Scientist: The target is a DUF5064 domain-containing protein from Pseudomonas: MYADIKAKLGVPVEVLEPEIVEEAVPPVSKYAEGHLHRANKVASEGRPVYVVDMYYEIRQDPVEGPMLSVRIVGNCNNKDFEEKFELHRDTAYNFGSVATRAAAKHGIPINNGLIMRNHKEYDLMFADIRKKLELRSGDAVDLAHLDKDGL

The starting design is a 90-residue minibinder: MSIEEIFEKLKKDVKEIKKEYRKDVKELKKKKGKNPTREEVRDKFEKLVDSIIEALEKRFSNLDEIVFPFLIILFLFPDPFPKFVQIFFQ

A model of the two together, with the target as the first chain:
Amino acid sequence: MYADIKAKLGVPVEVLEPEIVEEAVPPVSKYAEGHLHRANKVASEGRPVYVVDMYYEIRQDPVEGPMLSVRIVGNCNNKDFEEKFELHRDTAYNFGSVATRAAAKHGIPINNGLIMRNHKEYDLMFADIRKKLELRSGDAVDLAHLDKDGL
Amino acid sequence: MSIEEIFEKLKKDVKEIKKEYRKDVKELKKKKGKNPTREEVRDKFEKLVDSIIEALEKRFSNLDEIVFPFLIILFLFPDPFPKFVQIFFQ
């Protein structure tokens, strides 16, 4: 598979091979509708071993209207966790509208390609959330929701 | 500084950042005379998210991998330190 192309082309070998490759096992990030998965299987400086699964859906509350319902489950450093919360439609839409742009402003300095790879799944998730909330331009933000959504 | 001390300082920062967001939105409502639209609060909400990320970046050096699906959402809770956040930063 790895063809030997030296000699025939007169190309220096160093040009064809990376100078130094420190192989890092990047975190896994996978998205399917309603489910974002992240995992890091190899501990490294500043990165714990973890598996995290986030499940979301739009629940129709008979009183409060559409709610983004989120469940986060996983394990980090051999400790299990589960978190659940809900956000009103307007809060969920605002978060889904700005999170990607905020992330882009604070992106990884060394490798923009990796940043884009890490953001793709989040972009898909937030676009799906915005689509499912069925929001219209000009819809109001209800200030009563700030306290209820932890703002 | 201990991890516990770092989390206490971060908790305080997040509370102040949320307070500024509330103030900003209430000022928009007062100026407009009614609840602002989502478009009208978008810049203030983005400022809220930016400020939370900046507070995290001040205290942790490797946030870019873990910040966005989980930590921003979790810092929007009334309790900014659910078990997941604490486990990640221990």

How does it sit?

Colleague: Binder helix 1 meets the target's tail, from Leu143 to Leu151. Helix 2 follows the target helix carrying Val98 and Ala102, while helices 3 and 4 lay hydrophobic side chains against its strands. Every structure and outcome here comes from computer prediction, with nothing measured in an assay.

Scientist: Take binder glutamate 39 to lysine. In helix 2, it hydrogen-bonds to target Ser137 and the Gly138 backbone.

Colleague: Computed binding is about level, so the starting sequence remains the working design. Lysine rests against Ser137 and bonds backbone to backbone, suggesting the acid is dispensable.

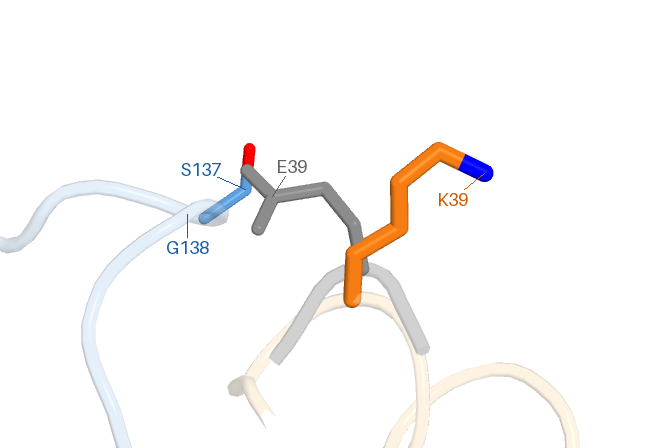
Glutamate 39 to lysine near target Ser137 and Gly138, with the old side chain gray, the new orange and target residues blue. Only one of the repeated predictions is pictured each time, with dashes for its possible hydrogen bonds; only those that persist from model to model count as bonds in the text.

Scientist: What about aspartate 64 to glutamate? This binder loop residue grazes target Ile108.

Colleague: The modelled interface deteriorates. Glutamate also just brushes Ile108. Some packing on target Met54, Phe95 and Val52 disappears elsewhere, but the local contacts don't explain why.

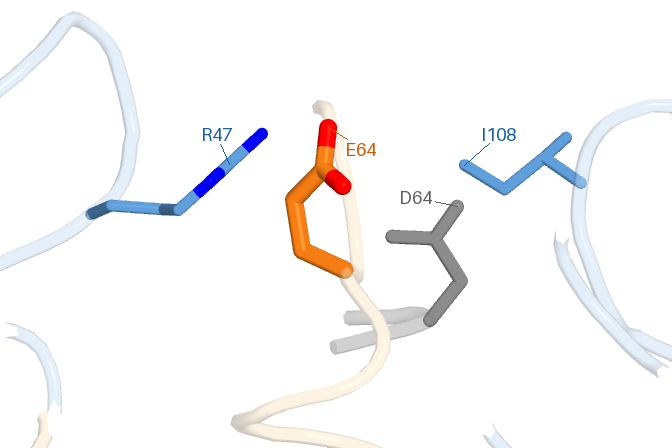
Aspartate 64 to glutamate, with target Arg47 and Ile108.

Scientist: Suppose that swap comes with proline 36 to isoleucine and phenylalanine 45 to tyrosine. Binder Pro36, in a loop, shares a backbone hydrogen bond with target Val141; Phe45, in helix 2, lies against target Asn94, Phe95 and Val98.

Colleague: That's a predicted loss. Isoleucine loses the backbone bond, and tyrosine trades Phe95 for target Leu151. Since the glutamate is unfavorable alone, neither change can be singled out.

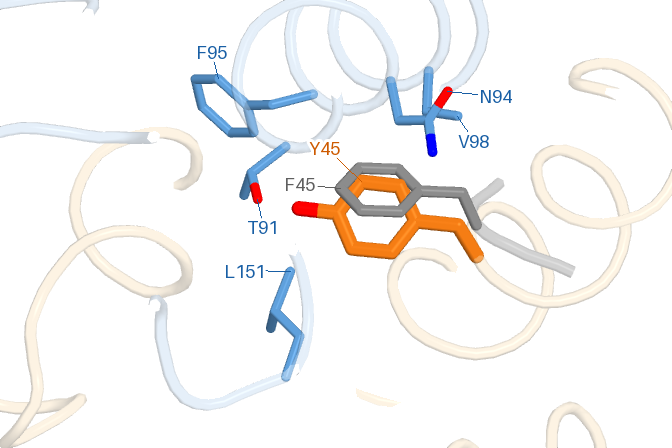
Phenylalanine 45 to tyrosine, with target Asn94, Phe95, Val98 and Leu151.

Scientist: And lysine 18 to serine, in binder helix 1? Lysine hydrogen-bonds to the target's Gly150 backbone.

Colleague: Computed binding goes down. Serine makes no lasting contact, probably because it is too short to reach the tail.

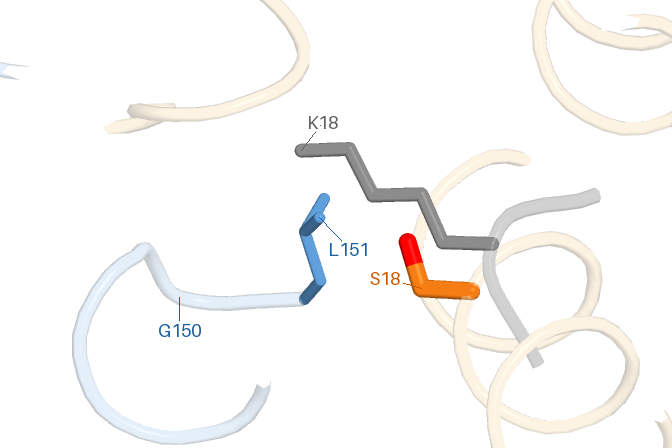
Lysine 18 to serine, with target Gly150 and Leu151.

Scientist: Binder helix 2 touches target Ala102 through Val49. How does valine 49 to asparagine fare?

Colleague: It is expected to hurt. The pose shifts, and asparagine sits against target Val98 instead. A polar amide likely suits this nonpolar patch poorly.

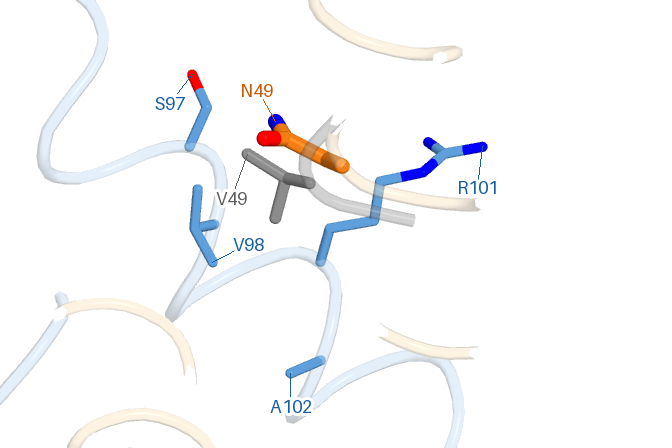
Valine 49 to asparagine, with target Val98, Arg101 and Ala102.

Scientist: Consider arginine 38 to alanine in the same helix. Arginine touches target Tyr93, Leu135 and Val141, hydrogen-bonds to the Arg136 and Asp139 backbones, and forms a salt bridge with Asp139.

Colleague: The prediction hardly moves, and the working design keeps arginine. Alanine retains only the backbone bond to Asp139, so all those side-chain contacts apparently add little.

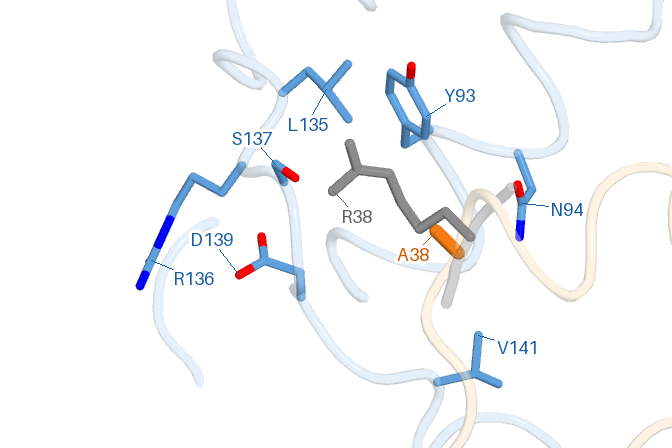
Arginine 38 to alanine, with target Tyr93, Leu135, Arg136, Asp139 and Val141.

Scientist: What of proline 69 to glutamine? It sits in binder helix 3, against target Tyr122.

Colleague: This variant is expected to be a weaker binder. Glutamine keeps Tyr122 and adds target Ala103, but a flexible, polar side chain may fit there less well than the compact ring.

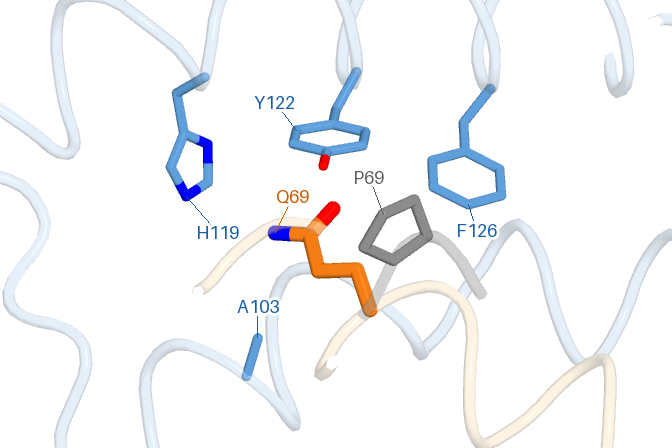
Proline 69 to glutamine near target Ala103 and Tyr122, with the old binder laid onto the new pose.

Scientist: Try arginine 22 to tyrosine in binder helix 1. Arginine contacts target Leu146, Asp147 and Leu151, pairing with Asp147's charge and bonding to Leu151's backbone.

Colleague: The predicted loss is large. Tyrosine touches both leucines and bonds to Leu146's backbone, but the salt bridge and Leu151 bond vanish. The acidic tail seems to favor a long, positive partner.

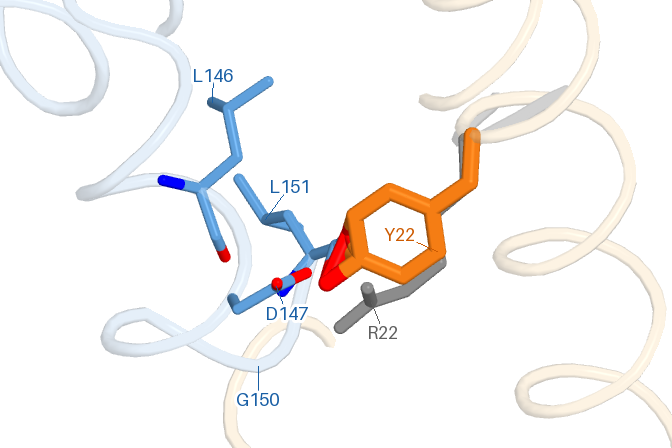
Arginine 22 to tyrosine, with target Leu146, Asp147 and Leu151.

Scientist: In binder helix 4, how about phenylalanine 84 to threonine? The ring rests on target Val52 and Phe81.

Colleague: The modelled interface improves, and this becomes the working design. Threonine keeps Phe81 and hydrogen-bonds to target Glu83, while binder Phe88 also reaches Phe81. A small hydroxyl-bearing residue plausibly suits the acid and leaves room for the neighboring ring.

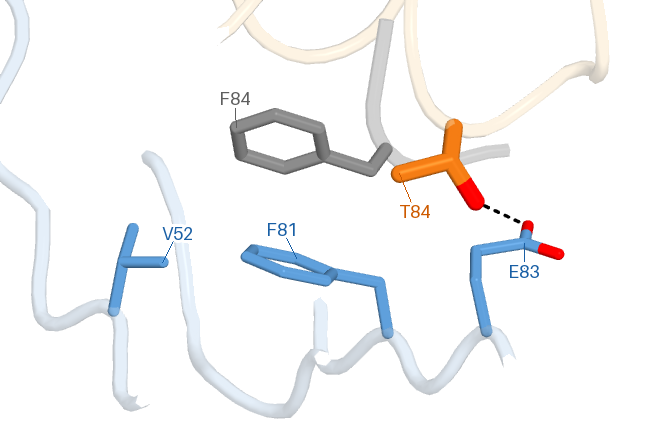
Phenylalanine 84 to threonine, with target Val52, Phe81 and Glu83.

Scientist: Now combine arginine 22 to histidine, glutamate 57 to leucine and phenylalanine 88 to valine. Binder Arg22 still holds the tail, Glu57 in helix 2 touches target His106, and Phe88 covers target Tyr50, Val52, Cys76 and Phe81.

Colleague: Computed binding drops. Leucine adds target Ile108, but histidine lacks the Asp147 salt bridge and valine reaches only Cys76. Either loss could be responsible.

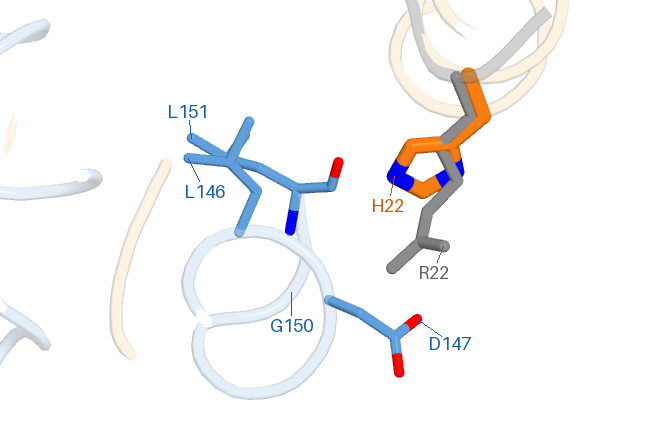
Arginine 22 to histidine, with target Leu146, Asp147 and Leu151.

Scientist: What about arginine 38 to lysine, leucine 71 to arginine and leucine 76 to methionine? Binder Arg38 now pairs with target Asp90. In helix 3, Leu71 has no stable target partner and Leu76 touches target Phe95.

Colleague: The modelled interface deteriorates sharply. Lysine loses Asp90, methionine keeps Phe95, and the new arginine finds no partner. A charge at 71 might disturb the binder's own packing, though the contacts can't settle that.

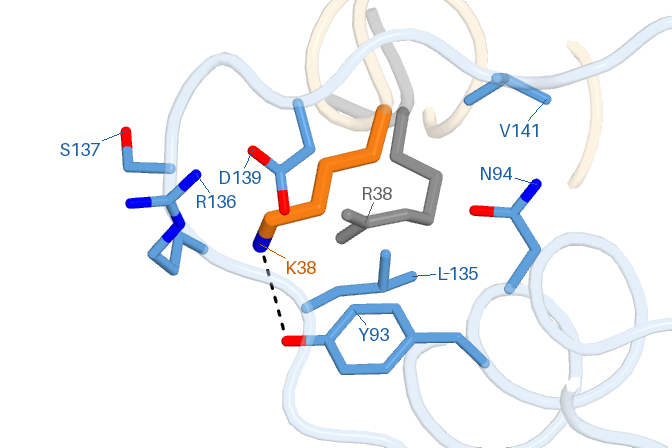
Arginine 38 to lysine, with target Tyr93, Leu135, Arg136 and Asp139.

Scientist: Take arginine 42 to lysine, glutamate 65 to proline and proline 78 to valine. In binder helix 2, Arg42 touches target Val98. In the loops, Glu65 pairs with target Arg47, and Pro78 skims target Lys148 through Gly150.

Colleague: Together they give a predicted gain and enter the working design. The pose shifts: lysine comes free of the target, proline meets target Ile108 and Ile115, and valine meets target Phe85. New hydrophobic packing may outweigh the lost salt bridge, but no swap is isolated.

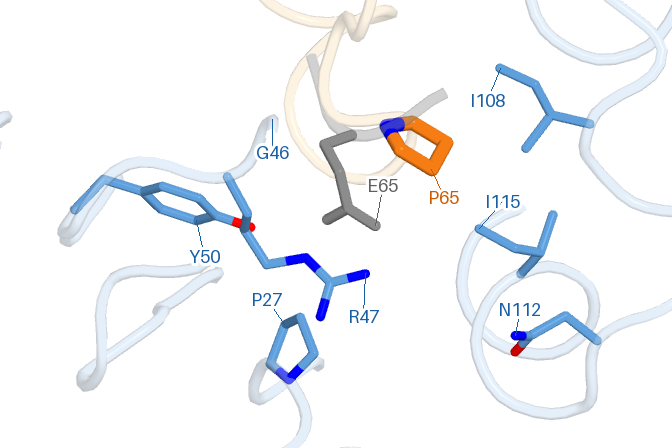
Glutamate 65 to proline, with target Arg47, Ile108 and Ile115.

Scientist: From there, what about valine 49 to tyrosine, isoleucine 53 to proline and aspartate 64 to glutamate? Binder Val49 now touches target Arg101, Ile53 touches Ala102 and Lys105, and Asp64 has a salt bridge to Arg47 and a hydrogen bond to Tyr50.

Colleague: Computed binding falls steeply. Tyrosine reaches target Phe95, Val98 and Ala99, proline touches only His106, and glutamate loses both polar links. Proline could also distort binder helix 2, so there are several suspects.

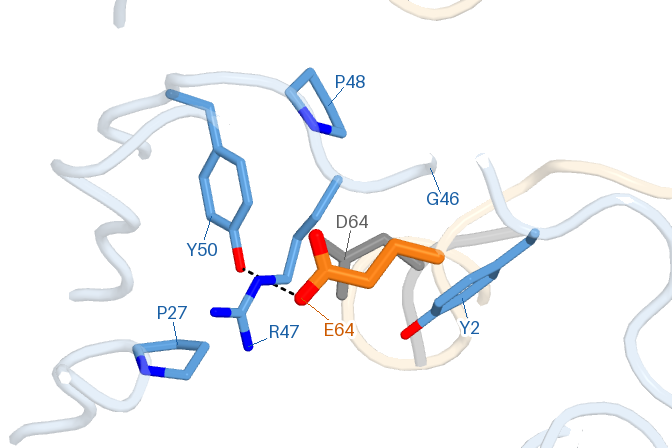
Aspartate 64 to glutamate, with target Arg47 and Tyr50.

Scientist: And glutamate 54 to aspartate, asparagine 62 to glycine and valine 67 to leucine? Binder Glu54, in helix 2, pairs with target Lys105. Asn62, in a loop, grazes target Glu45 and Gly46, and Val67, in helix 3, touches target Tyr50.

Colleague: The set is expected to hurt. Aspartate keeps the salt bridge with less packing, and leucine adds target Pro48. Glycine might loosen the loop, but the contacts give no clear cause.

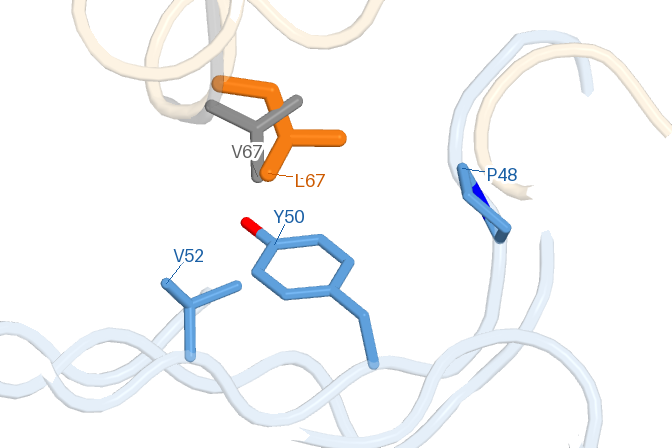
Valine 67 to leucine, with target Pro48 and Tyr50.

Scientist: Consider leucine 48 to methionine, isoleucine 87 to leucine and phenylalanine 88 to leucine. Binder Leu48, in helix 2, brushes target Leu151. In helix 4, Ile87 touches target Cys76 and Lys79, and Phe88 covers its strand patch.

Colleague: This is expected to be a much weaker binder. Methionine remains marginal, Leu87 trades Cys76 for target Phe81, and Leu88 keeps only Cys76. As with valine there, losing the ring's broad coverage is a plausible contributor.

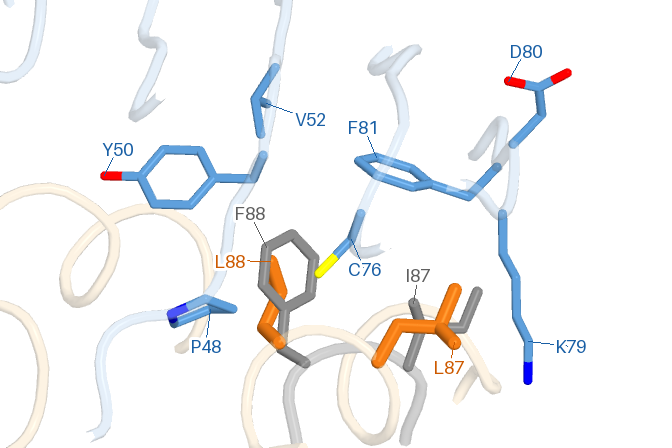
Isoleucine 87 to leucine and phenylalanine 88 to leucine, with target Tyr50, Val52, Cys76, Lys79 and Phe81.

Scientist: How about valine 41 to glutamate, glutamate 46 to asparagine and leucine 76 to threonine? In binder helix 2, Val41 touches target Val141 and Glu46 pairs with target Arg101; Leu76 now rests on target Val98.

Colleague: Computed binding goes up, and the working design takes all three. Glu41 keeps Val141 and hydrogen-bonds to target Asn94, Asn46 touches Arg101 without a salt bridge, and Thr76 makes only glancing contact. Binder Arg22 also pairs with target Asp147 again. The polar links may help, though credit belongs to the set.

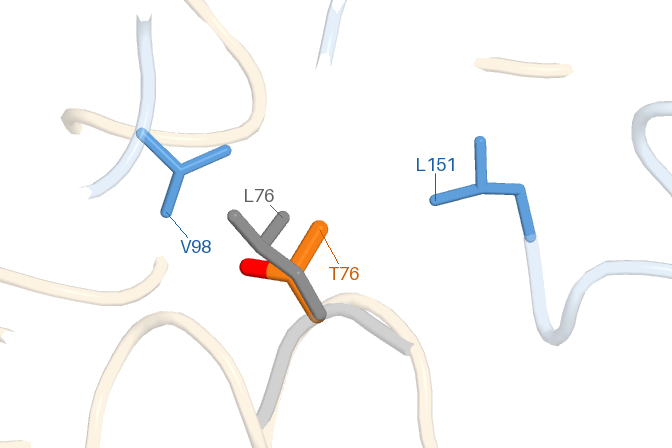
Leucine 76 to threonine, with target Val98 and Leu151.

Scientist: What does arginine 38 to alanine do in this setting? The binder's arginine now touches target Tyr93, Asn94, Ser137 and Val141, and hydrogen-bonds to Asn94.

Colleague: The predicted result is again about even, and arginine stays. Alanine keeps Tyr93 and the backbone bond to target Asp139, suggesting the main chain matters more here.

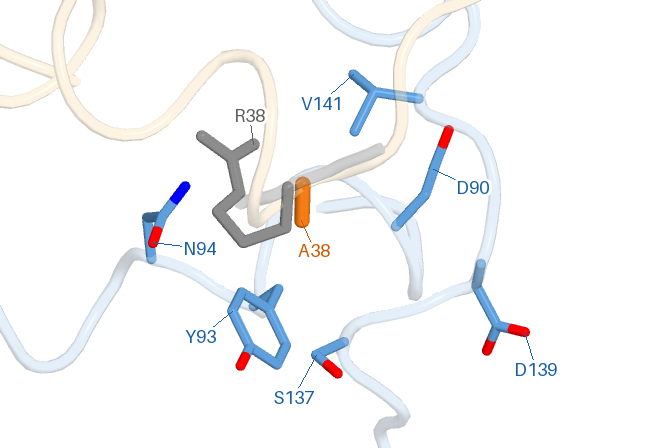
Arginine 38 to alanine, with target Tyr93, Asn94, Ser137, Asp139 and Val141.

Scientist: And lysine 29 to arginine, where binder helix 1 meets target Leu143?

Colleague: Modelled binding is essentially unchanged, so lysine remains. Arginine touches the same leucine, presumably because either long side chain can cover it.

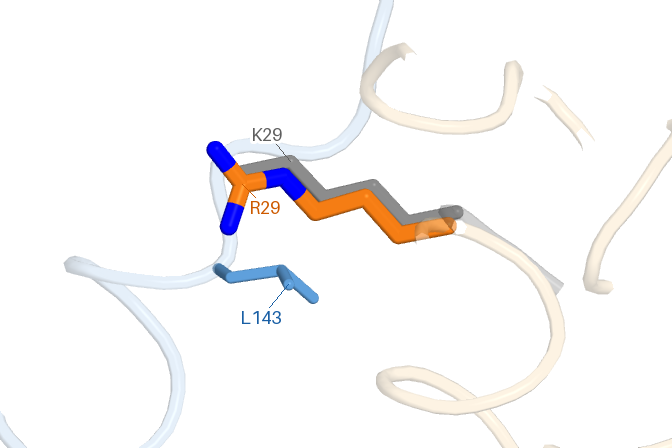
Lysine 29 to arginine, with target Leu143.

Scientist: Which design comes out best overall?

Colleague: The working design carrying Glu41, Lys42, Asn46, Pro65, Thr76, Val78 and Thr84: MSIEEIFEKLKKDVKEIKKEYRKDVKELKKKKGKNPTREEEKDKFNKLVDSIIEALEKRFSNLDPIVFPFLIILFTFVDPFPKTVQIFFQ

It is predicted to bind far better than the start, with a confidently modelled interface.

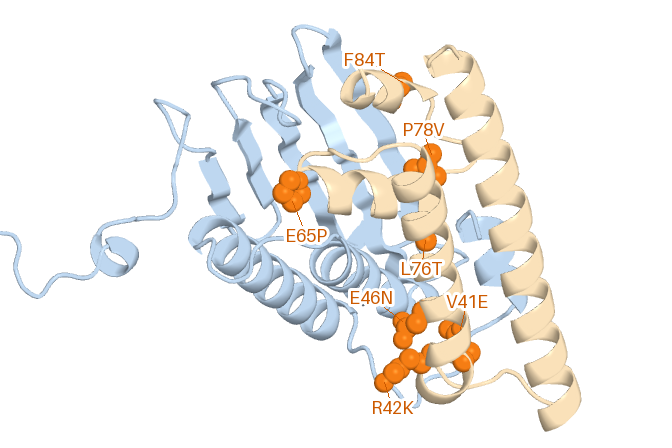
The final complex, with the target pale blue, the binder pale orange and side chains that differ from the start as orange spheres.

Scientist: So what does this target want?

Colleague: The predictions favor long, positive side chains at binder positions 18 and 22 for the target's acidic tail. Along its helix, they favor nonpolar residues, with Val49 and Pro69 best supported and Phe45 and Ile53 also in contact. Against its strands, they favor threonine at 84 to meet target Glu83, and probably a broad aromatic ring at 88. Binder position 64 does better with aspartate than glutamate. The other retained swaps, including Glu41 and Pro65, are supported only as groups, while positions 29, 38 and 39 tolerate some change.

The predictions argue against shortening binder Lys18, putting tyrosine at 22, or placing polar amides at 49 or 69. Less certainly, they discourage shrinking Phe88, adding a charge at 71 or putting proline inside helix 2.